Client: Which surface of the target does this antibody Fv cover?

Consultant: A patch of strands and adjoining loops on the ferredoxin subunit of Shigella flexneri 3-phenylpropionate/cinnamic acid dioxygenase, where acidic side chains lie among aromatic and nonpolar ones. All structures and binding outcomes here are computer predictions, not measurements.

Client: Here is the target: MNRIYACPVADVPEGEALRIDTSPVIALFNVGGEFYAINDRCSHGNASMSEGYLEDDATVECPLHAASFCLKTGKALCLPATDPLTTYPVHVEGGDIFIDLPEAQP

And the starting design: VH: EVQLVQSGAEVKKPGESLKISCKGSGYTKTSDYIGWVRQMPGKGLEWMGMISLSSGTTRYSPSFQGQVTISADKSITTAYLQWSSLKASDTAMYYCARQSKRRSEAAYPPWGQGTLVTVSS VL: DIVMTQTPLSSPVTLGQPASISCRSSQSLVNYRGNRYLSWLQQRPGQPPRLLIYKGSNRASGVPDRFSGSGAGTDFTLKISRVEAEDVGVYYCMQTFGYPHTFGGGTKVEIK

Co-folded model of the target and the binder:
Amino acid sequence: MNRIYACPVADVPEGEALRIDTSPVIALFNVGGEFYAINDRCSHGNASMSEGYLEDDATVECPLHAASFCLKTGKALCLPATDPLTTYPVHVEGGDIFIDLPEAQP
Amino acid sequence: EVQLVQSGAEVKKPGESLKISCKGSGYTKTSDYIGWVRQMPGKGLEWMGMISLSSGTTRYSPSFQGQVTISADKSITTAYLQWSSLKASDTAMYYCARQSKRRSEAAYPPWGQGTLVTVSS
Amino acid sequence: DIVMTQTPLSSPVTLGQPASISCRSSQSLVNYRGNRYLSWLQQRPGQPPRLLIYKGSNRASGVPDRFSGSGAGTDFTLKISRVEAEDVGVYYCMQTFGYPHTFGGGTKVEIK
Repeated sequence: MNRIYACPVADVPEGEALRIDTSPVIALFNVGGEFYAINDRCSHGNASMSEGYLEDDATVECPLHAASFCLKTGKALCLPATDPLTTYPVHVEGGDIFIDLPEAQP
Repeated sequence: EVQLVQSGAEVKKPGESLKISCKGSGYTKTSDYIGWVRQMPGKGLEWMGMISLSSGTTRYSPSFQGQVTISADKSITTAYLQWSSLKASDTAMYYCARQSKRRSEAAYPPWGQGTLVTVSS
Repeated sequence: DIVMTQTPLSSPVTLGQPASISCRSSQSLVNYRGNRYLSWLQQRPGQPPRLLIYKGSNRASGVPDRFSGSGAGTDFTLKISRVEAEDVGVYYCMQTFGYPHTFGGGTKVEIK
């Protein structure tokens, strides 16, 4: 795992998401002051999870098919989705957000 | 109080470019989407697309993809709708409206006052 | 796209009488939690749309209690218990379940 710089905390206010154009592409969410990172690609279909709808309980809904996922675990919570989304550790240091991603091949 | 204030009415000729604006005021949240809705004379409402003010991410209705450009300037909390070459069929009222990214909230309040665009040949 | 079919097209109503507007969607607007992503808008002549009802039955702030929304799945209804002169205008249902967001064709309410 490599820790990468994602963005300033100010770029992801409460209730917002931000797409981080890394490999893999990451959807970063702020729910109630807590930050979550998941794979941006919906496991059910070709949709960007950073464009999804948030619930107060850290659940995100895919914008295209109403499939819902837990941001804490990546678990699919309803049909049509059955496969989980990958989650990534998020670290807040000072006013900045960092994410642990799989190591890239040299 | 949150308000969306749109730019004034426009009278244009076919082939001209146009950029109209939707400015948020009296608000504490730029986190939501600004959507654009067209209403042709005597017709109903059509969702054109939306933009996130914070990220600049856009989504277009398939009917409007490639027909208009939606953009934003986060520093002044303003969204834009732009044509590179107007057609007479673009004559309509254009509304902006805020849409919450939170499913617990109502979508589409507030609405802007509308911008009438008239394109006459 | 989710198709929204709204009836009637026109609803002339005597003052003080009820009005009922139906909206049918081409697919369910209800998520796994039971939330209904259907809204009702009012557009008075010469004015922008105004939110009346969201999530199927929740009245927006400042909306009189003579307006009520009901329904589930694909069938939704807006009722006005006693129509007043200020209720003249066009009413739209709108779904926000999926993209693109789509509207019903509108119902013109007028006093006869």

Consultant: The starting design has no reliably predicted placement on the target. I mark binder residues HC or LC for heavy or light chain, numbered sequentially along each; unmarked residues are the target's. Each step is compared with the parent sequence, the best design so far.

Client: What does lysine in place of LC Arg33 do?

Consultant: Predicted binding is slightly stronger, and this becomes the parent sequence. The complex now has a defined arrangement, with this CDR-L1 lysine forming a salt bridge to Asp57 and a hydrogen bond to Thr59. Arginine is also positive, so charge alone cannot explain the gain.

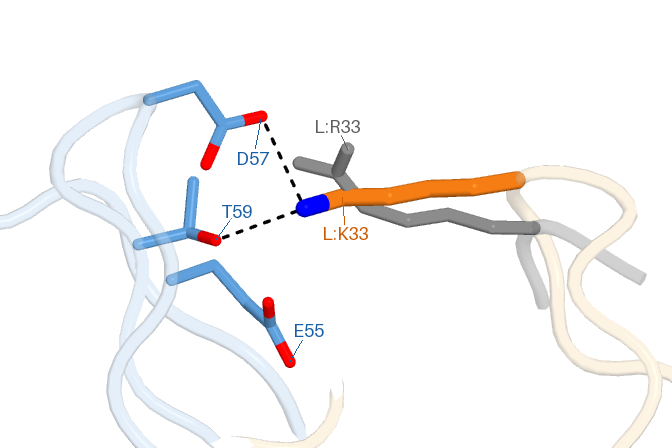
Lysine (new, orange) in place of LC Arg33 (old, gray), with target Glu55, Asp57 and Thr59 in blue. Here and below, any dashes link polar atoms that lie close in one sampled model; the description keeps to bonds found in a majority of the models.

Client: And isoleucine in place of HC Thr57, phenylalanine in place of HC Gln99 and valine in place of HC Arg103?

Consultant: They are predicted to destabilize the complex, and its arrangement becomes uncertain. In the parent's CDR-H3, HC Gln99 hydrogen-bonds to Tyr53, while HC Arg103 lies against Tyr53 and Glu55 and pairs with Glu61. HC Thr57 only grazes Glu51. Nonpolar replacements cannot supply those polar bonds, which may explain the loss.

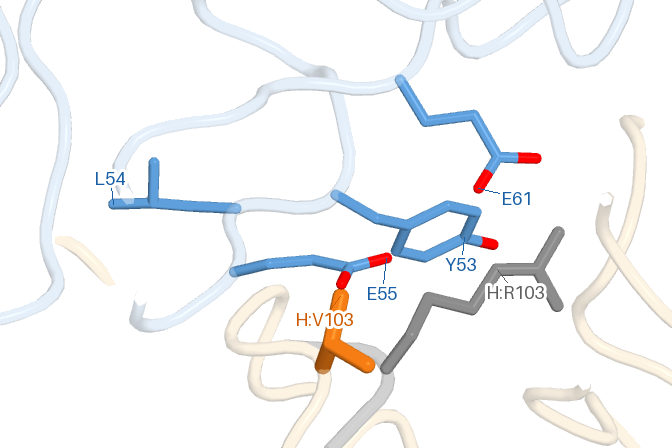
Valine in place of HC Arg103, with target Tyr53, Glu55 and Glu61.

Client: What about arginine in place of HC Tyr33, leucine in place of LC Tyr32 and arginine in place of LC Lys33?

Consultant: Predicted binding is weaker, again without a dependable placement. In the parent, HC Tyr33 bonds to the Glu51 backbone and rests on Tyr53, LC Tyr32 covers Ser68, Leu77 and Cys78, and LC Lys33 holds Asp57. Losing the broad aromatic rings may matter, but no substitution is isolated.

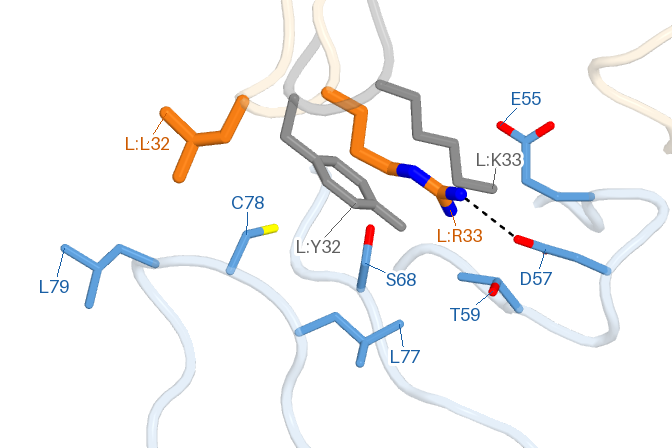
Leucine in place of LC Tyr32 and arginine in place of LC Lys33, with target Asp57, Ser68, Leu77 and Cys78.

Client: How about isoleucine in place of LC Gly98 and glutamate in place of LC Tyr99?

Consultant: This CDR-L3 pair is predicted to stabilize the complex and is carried forward. Glutamate keeps the tyrosine's hydrogen bond to Tyr53 without its packing, and isoleucine, like glycine, finds no lasting contact at this stage. Elsewhere HC Ser31 settles against Glu16, while bonds to Glu51 and Pro63 disappear. These contacts do not clearly explain the gain.

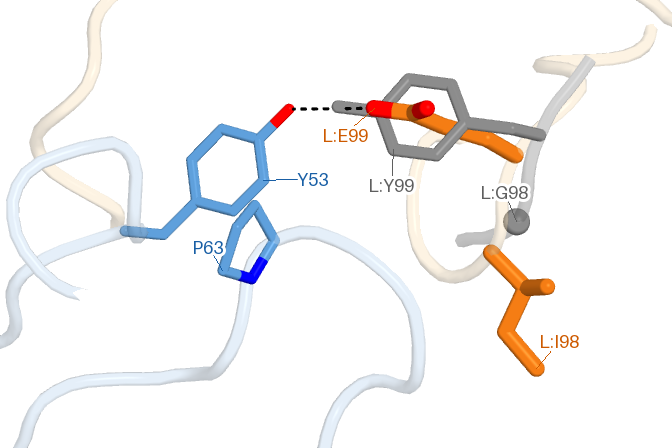
Glutamate in place of LC Tyr99 and isoleucine in place of LC Gly98, with target Tyr53 and Pro63.

Client: Next, asparagine in place of HC Ser52, proline in place of HC Leu53 and tyrosine in place of HC Ser54?

Consultant: Predicted binding is a little stronger, so these CDR-H2 substitutions join the parent sequence. Where serine only brushes Glu51, the longer HC Asn52 packs against it and donates a hydrogen bond. That plausibly helps, although its neighbours, without steady contacts before or after, could contribute through loop shape.

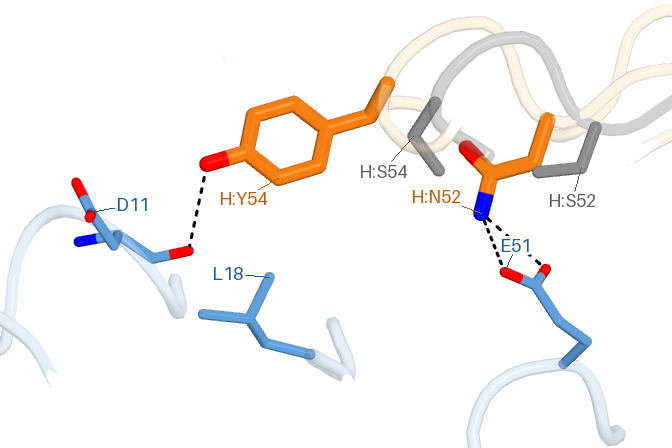
Asparagine in place of HC Ser52 and tyrosine in place of HC Ser54, with target Asp11, Leu18 and Glu51.

Client: And glutamate in place of HC Thr30, histidine in place of HC Thr57 and leucine in place of LC Glu99?

Consultant: That step weakens predicted binding. Histidine keeps the Glu51 contacts and adds Arg19, but HC position 30 loses Glu16, and leucine trades the Tyr53 bond for contact with Pro63. HC Tyr33 and HC Asn52 also lose bonds to Glu51, so a disturbed network there may outweigh the additions.

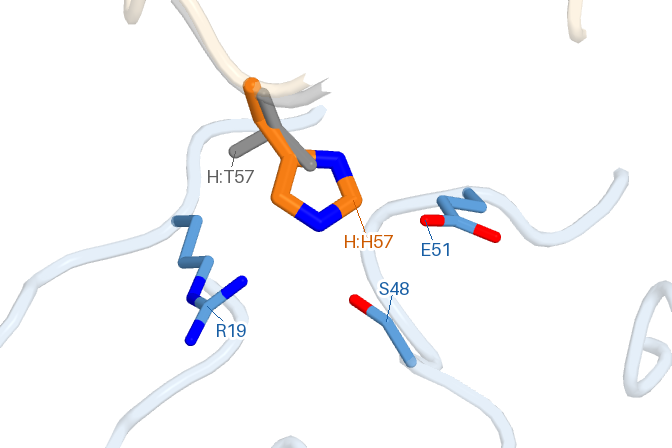
Histidine in place of HC Thr57, with target Arg19, Ser48 and Glu51 and the old binder overlaid on the new pose.

Client: What comes of glycine in place of HC Pro109 and leucine in place of LC Phe97?

Consultant: Predicted binding is probably weaker, and the parent sequence stays. Phenylalanine rests on Ala66, whereas leucine here only skims Glu61, Pro63 and Ala66. HC position 109 has no persistent contact either way, though glycine might loosen CDR-H3.

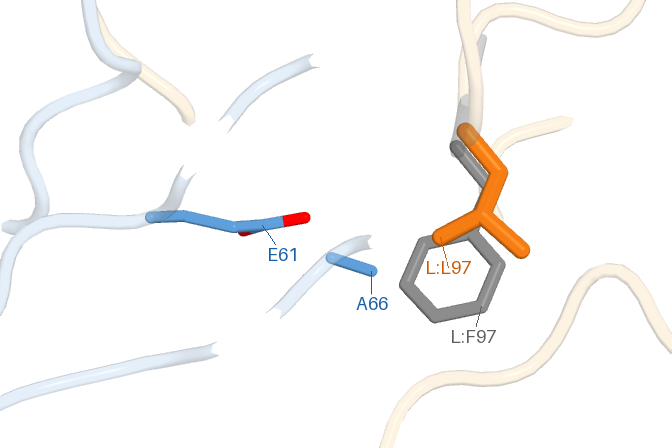
Leucine in place of LC Phe97, with target Glu61 and Ala66.

Client: Then tyrosine in place of HC Lys29, arginine in place of LC Lys33 and alanine in place of LC Gly56?

Consultant: Predicted binding is about the same, and none is kept. HC position 29 loses its salt bridge to Asp11, and LC position 56 remains unengaged. Arginine gives up the lysine's Glu55 pairing but retains Asp57 and bonds to Thr59, suggesting either positive residue can serve here.

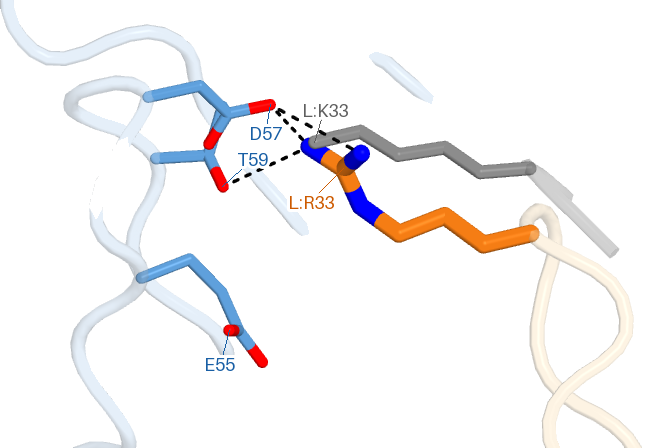
Arginine in place of LC Lys33, with target Glu55, Asp57 and Thr59.

Client: What about glutamine in place of HC Tyr33, tyrosine in place of HC Asn52 and tyrosine in place of LC Glu99?

Consultant: Together they are predicted to destabilize the complex. Both heavy-chain positions let go of Glu51: glutamine finds no steady partner, and the bulky tyrosine turns to Ala17. HC Ser55, HC Thr57 and HC Arg59 lose their Glu51 bonds too, a likely cause. LC position 99 shifts from Tyr53 to Pro63.

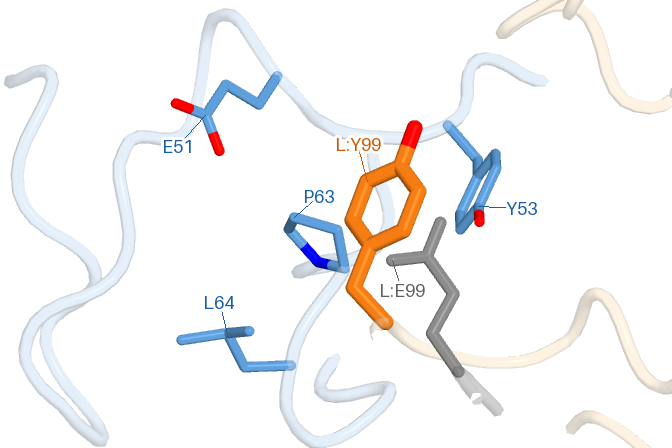
Tyrosine in place of LC Glu99, with target Tyr53, Pro63 and Leu64.

Client: And aspartate in place of HC Ala107, leucine in place of LC Tyr37 and leucine in place of LC Phe97?

Consultant: Predicted binding is stronger, making this the parent sequence. LC Leu97 now preserves the packing on Ala66, LC position 37 loses its Glu55 bond, and HC position 107 stays unengaged. The benefit may be indirect, since LC Asn31 gains a hydrogen bond to Glu61 and HC Arg103 gains one to Tyr53. The same LC Leu97 appears in an earlier probable loss, so its companions seem to matter.

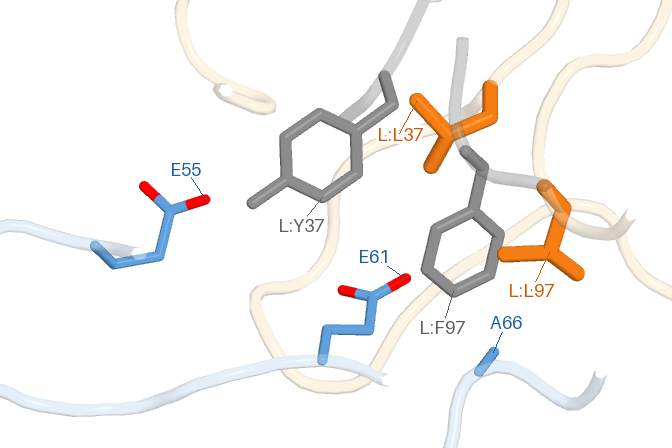
Leucines in place of LC Phe97 and LC Tyr37, with target Glu55, Glu61 and Ala66.

Client: How do tryptophan in place of HC Arg102 and phenylalanine in place of LC Tyr32 fare?

Consultant: They give weaker predicted binding. Arginine pairs with Asp56 and bonds to the Gly15 and Leu54 backbones; tryptophan offers only packing, against Gly15, Val31, Leu54 and Glu55. Phenylalanine keeps Leu77 and Cys78 but loses Ser68. Packing appears a poor exchange for the polar contacts.

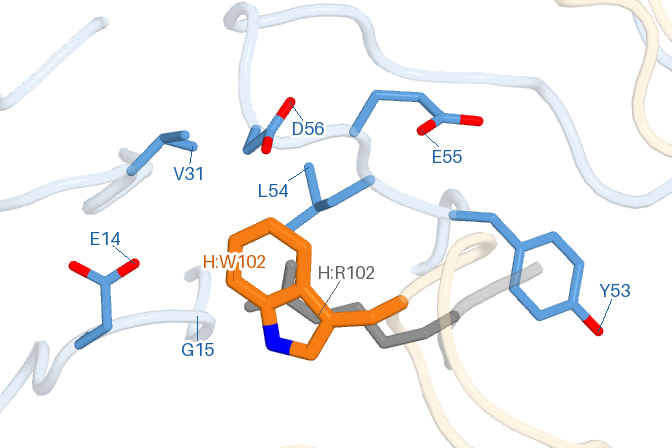
Tryptophan in place of HC Arg102, with target Gly15, Val31, Leu54 and Asp56.

Client: And glutamine in place of HC Arg103 with tryptophan in place of LC Ile98?

Consultant: Predicted binding is far weaker, with no trustworthy arrangement left. In the parent, arginine engages Tyr53, Glu55 and Glu61, and isoleucine now sits against Leu64 and His65. Neutral glutamine cannot form the Glu61 salt bridge, and tryptophan may be too large; either could be responsible.

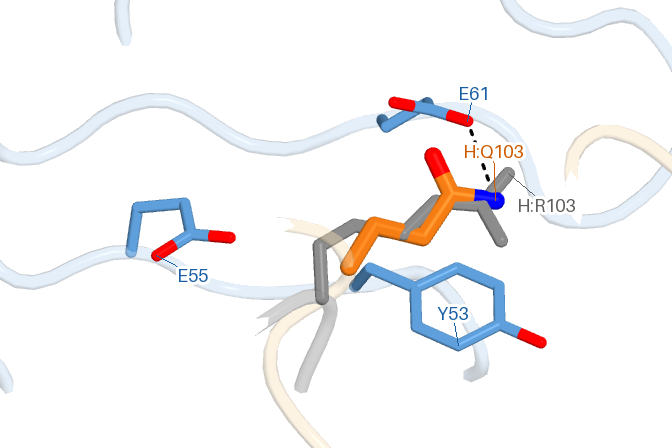
Glutamine in place of HC Arg103, with target Tyr53, Glu55 and Glu61.

Client: What about tryptophan in place of HC Arg59, alone?

Consultant: It is predicted to destabilize the complex. This CDR-H2 arginine bonds to the Glu51 backbone and leans on Pro63, while tryptophan merely lies against Glu51. HC Tyr33 and HC Asn52 also lose Glu51 contacts, suggesting the rigid ring unsettles its neighbours.

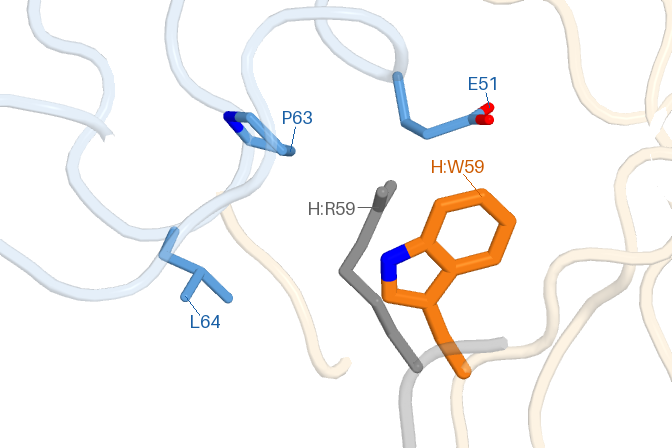
Tryptophan in place of HC Arg59, with target Glu51, Pro63 and Leu64.

Client: Next, tyrosine in place of HC Lys29, phenylalanine in place of HC Pro53 and proline in place of HC Ala106?

Consultant: Predicted binding hardly changes, and the parent sequence stands. None of these positions holds the target steadily before or after, which probably explains the tolerance.

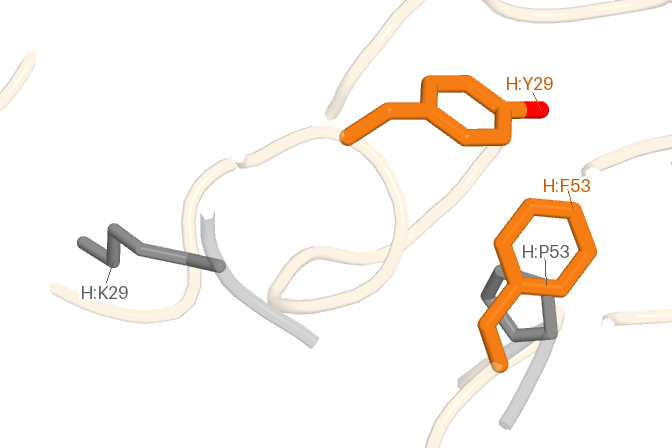
Tyrosine in place of HC Lys29 and phenylalanine in place of HC Pro53, with the old binder overlaid on the new pose and no target residue near enough to draw.

Client: And asparagine in place of HC Ser31, isoleucine in place of HC Asp107 and serine in place of LC Arg36?

Consultant: The step is predicted to be roughly neutral and is not kept. Serine's hydrogen bond to Glu16 fades to a glancing touch with asparagine, while isoleucine gains packing on Tyr53, perhaps compensating. LC position 36 has no regular partner either way.

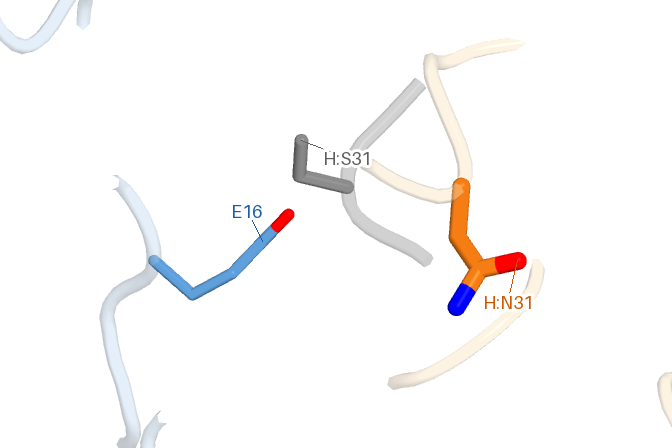
Asparagine in place of HC Ser31, with target Glu16.

Client: What if asparagine in place of HC Ser31 comes with proline in place of HC Ala106?

Consultant: Predicted binding again stays about level, leaving the parent sequence unchanged. Proline, like alanine, makes no lasting contact. The Glu16 bond fades once more, so it looks dispensable.

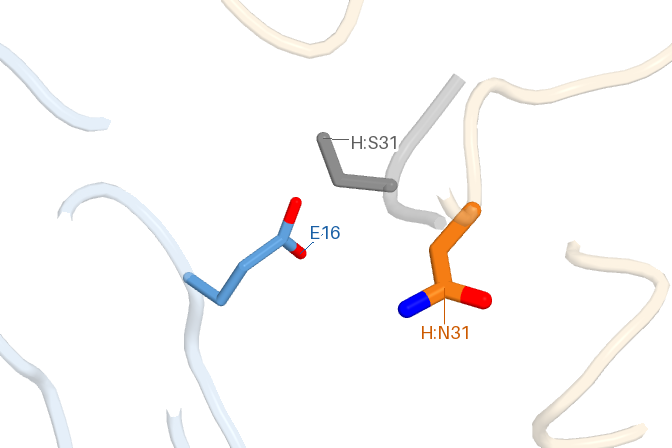
Asparagine in place of HC Ser31, beside target Glu16.

Client: And arginine in place of HC Lys29, tyrosine in place of HC Thr30 and leucine in place of HC Arg102?

Consultant: Predicted binding is weaker. The new arginine just brushes Glu16, and tyrosine improves on threonine's faint contact by covering Pro13 and Glu16. Leucine touches Gly15 and Leu54 but loses their backbone bonds and the Asp56 salt bridge. As with tryptophan there, missing polar contacts are a plausible cause.

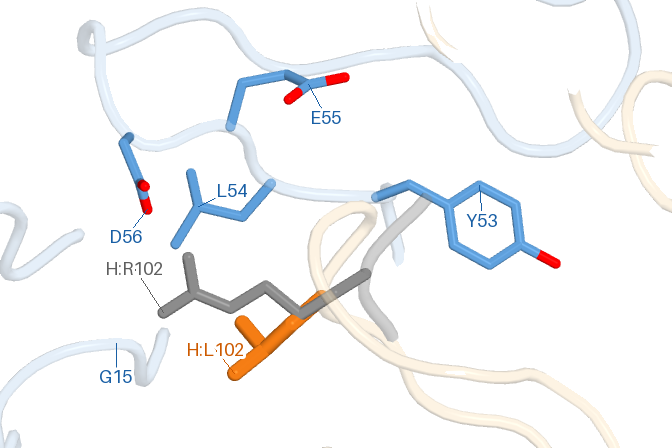
Leucine in place of HC Arg102, with target Gly15, Leu54 and Asp56.

Client: Which design is best overall?

Consultant: The one with HC Asn52, Pro53, Tyr54 and Asp107, plus LC Lys33, Leu37, Leu97, Ile98 and Glu99. Its predicted binding is far stronger than the starting design's, with moderate confidence in the interface. Its sequence is: VH: EVQLVQSGAEVKKPGESLKISCKGSGYTKTSDYIGWVRQMPGKGLEWMGMINPYSGTTRYSPSFQGQVTISADKSITTAYLQWSSLKASDTAMYYCARQSKRRSEADYPPWGQGTLVTVSS VL: DIVMTQTPLSSPVTLGQPASISCRSSQSLVNYKGNRLLSWLQQRPGQPPRLLIYKGSNRASGVPDRFSGSGAGTDFTLKISRVEAEDVGVYYCMQTLIEPHTFGGGTKVEIK

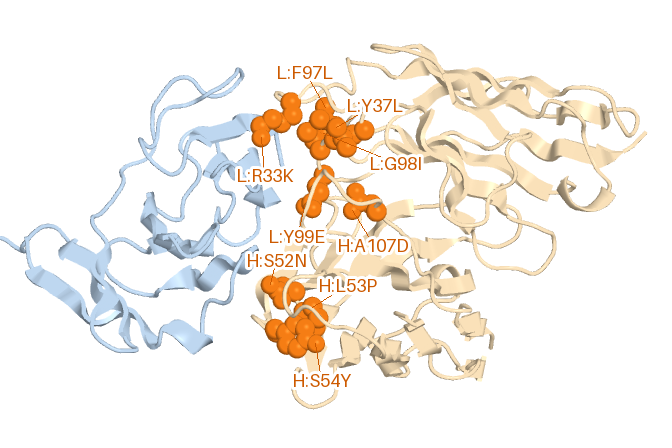
The whole final complex, with the target pale blue, the binder pale orange and side chains that differ from the start as orange spheres.

Client: So what does this target want from a binder?

Consultant: The predictions favor positive side chains facing its acidic ones: HC Arg102 at Asp56, HC Arg103 at Glu61 and neighbouring Tyr53, and LC Lys33, or possibly arginine, at Asp57. Around Glu51 they favor hydrogen-bond donors, namely HC Tyr33, Asn52, Ser55, Thr57 and Arg59. Packing comes from aromatic LC Tyr32 on Ser68, Leu77 and Cys78, and aliphatic LC Leu97 and LC Ile98 along Leu64 to Ala66.

HC positions 29, 31, 53 and 106 appear tolerant. The predictions argue against crowding the Glu51 network with new rings or replacing the interface arginines with uncharged residues, though among those arginines only HC Arg59 is changed on its own.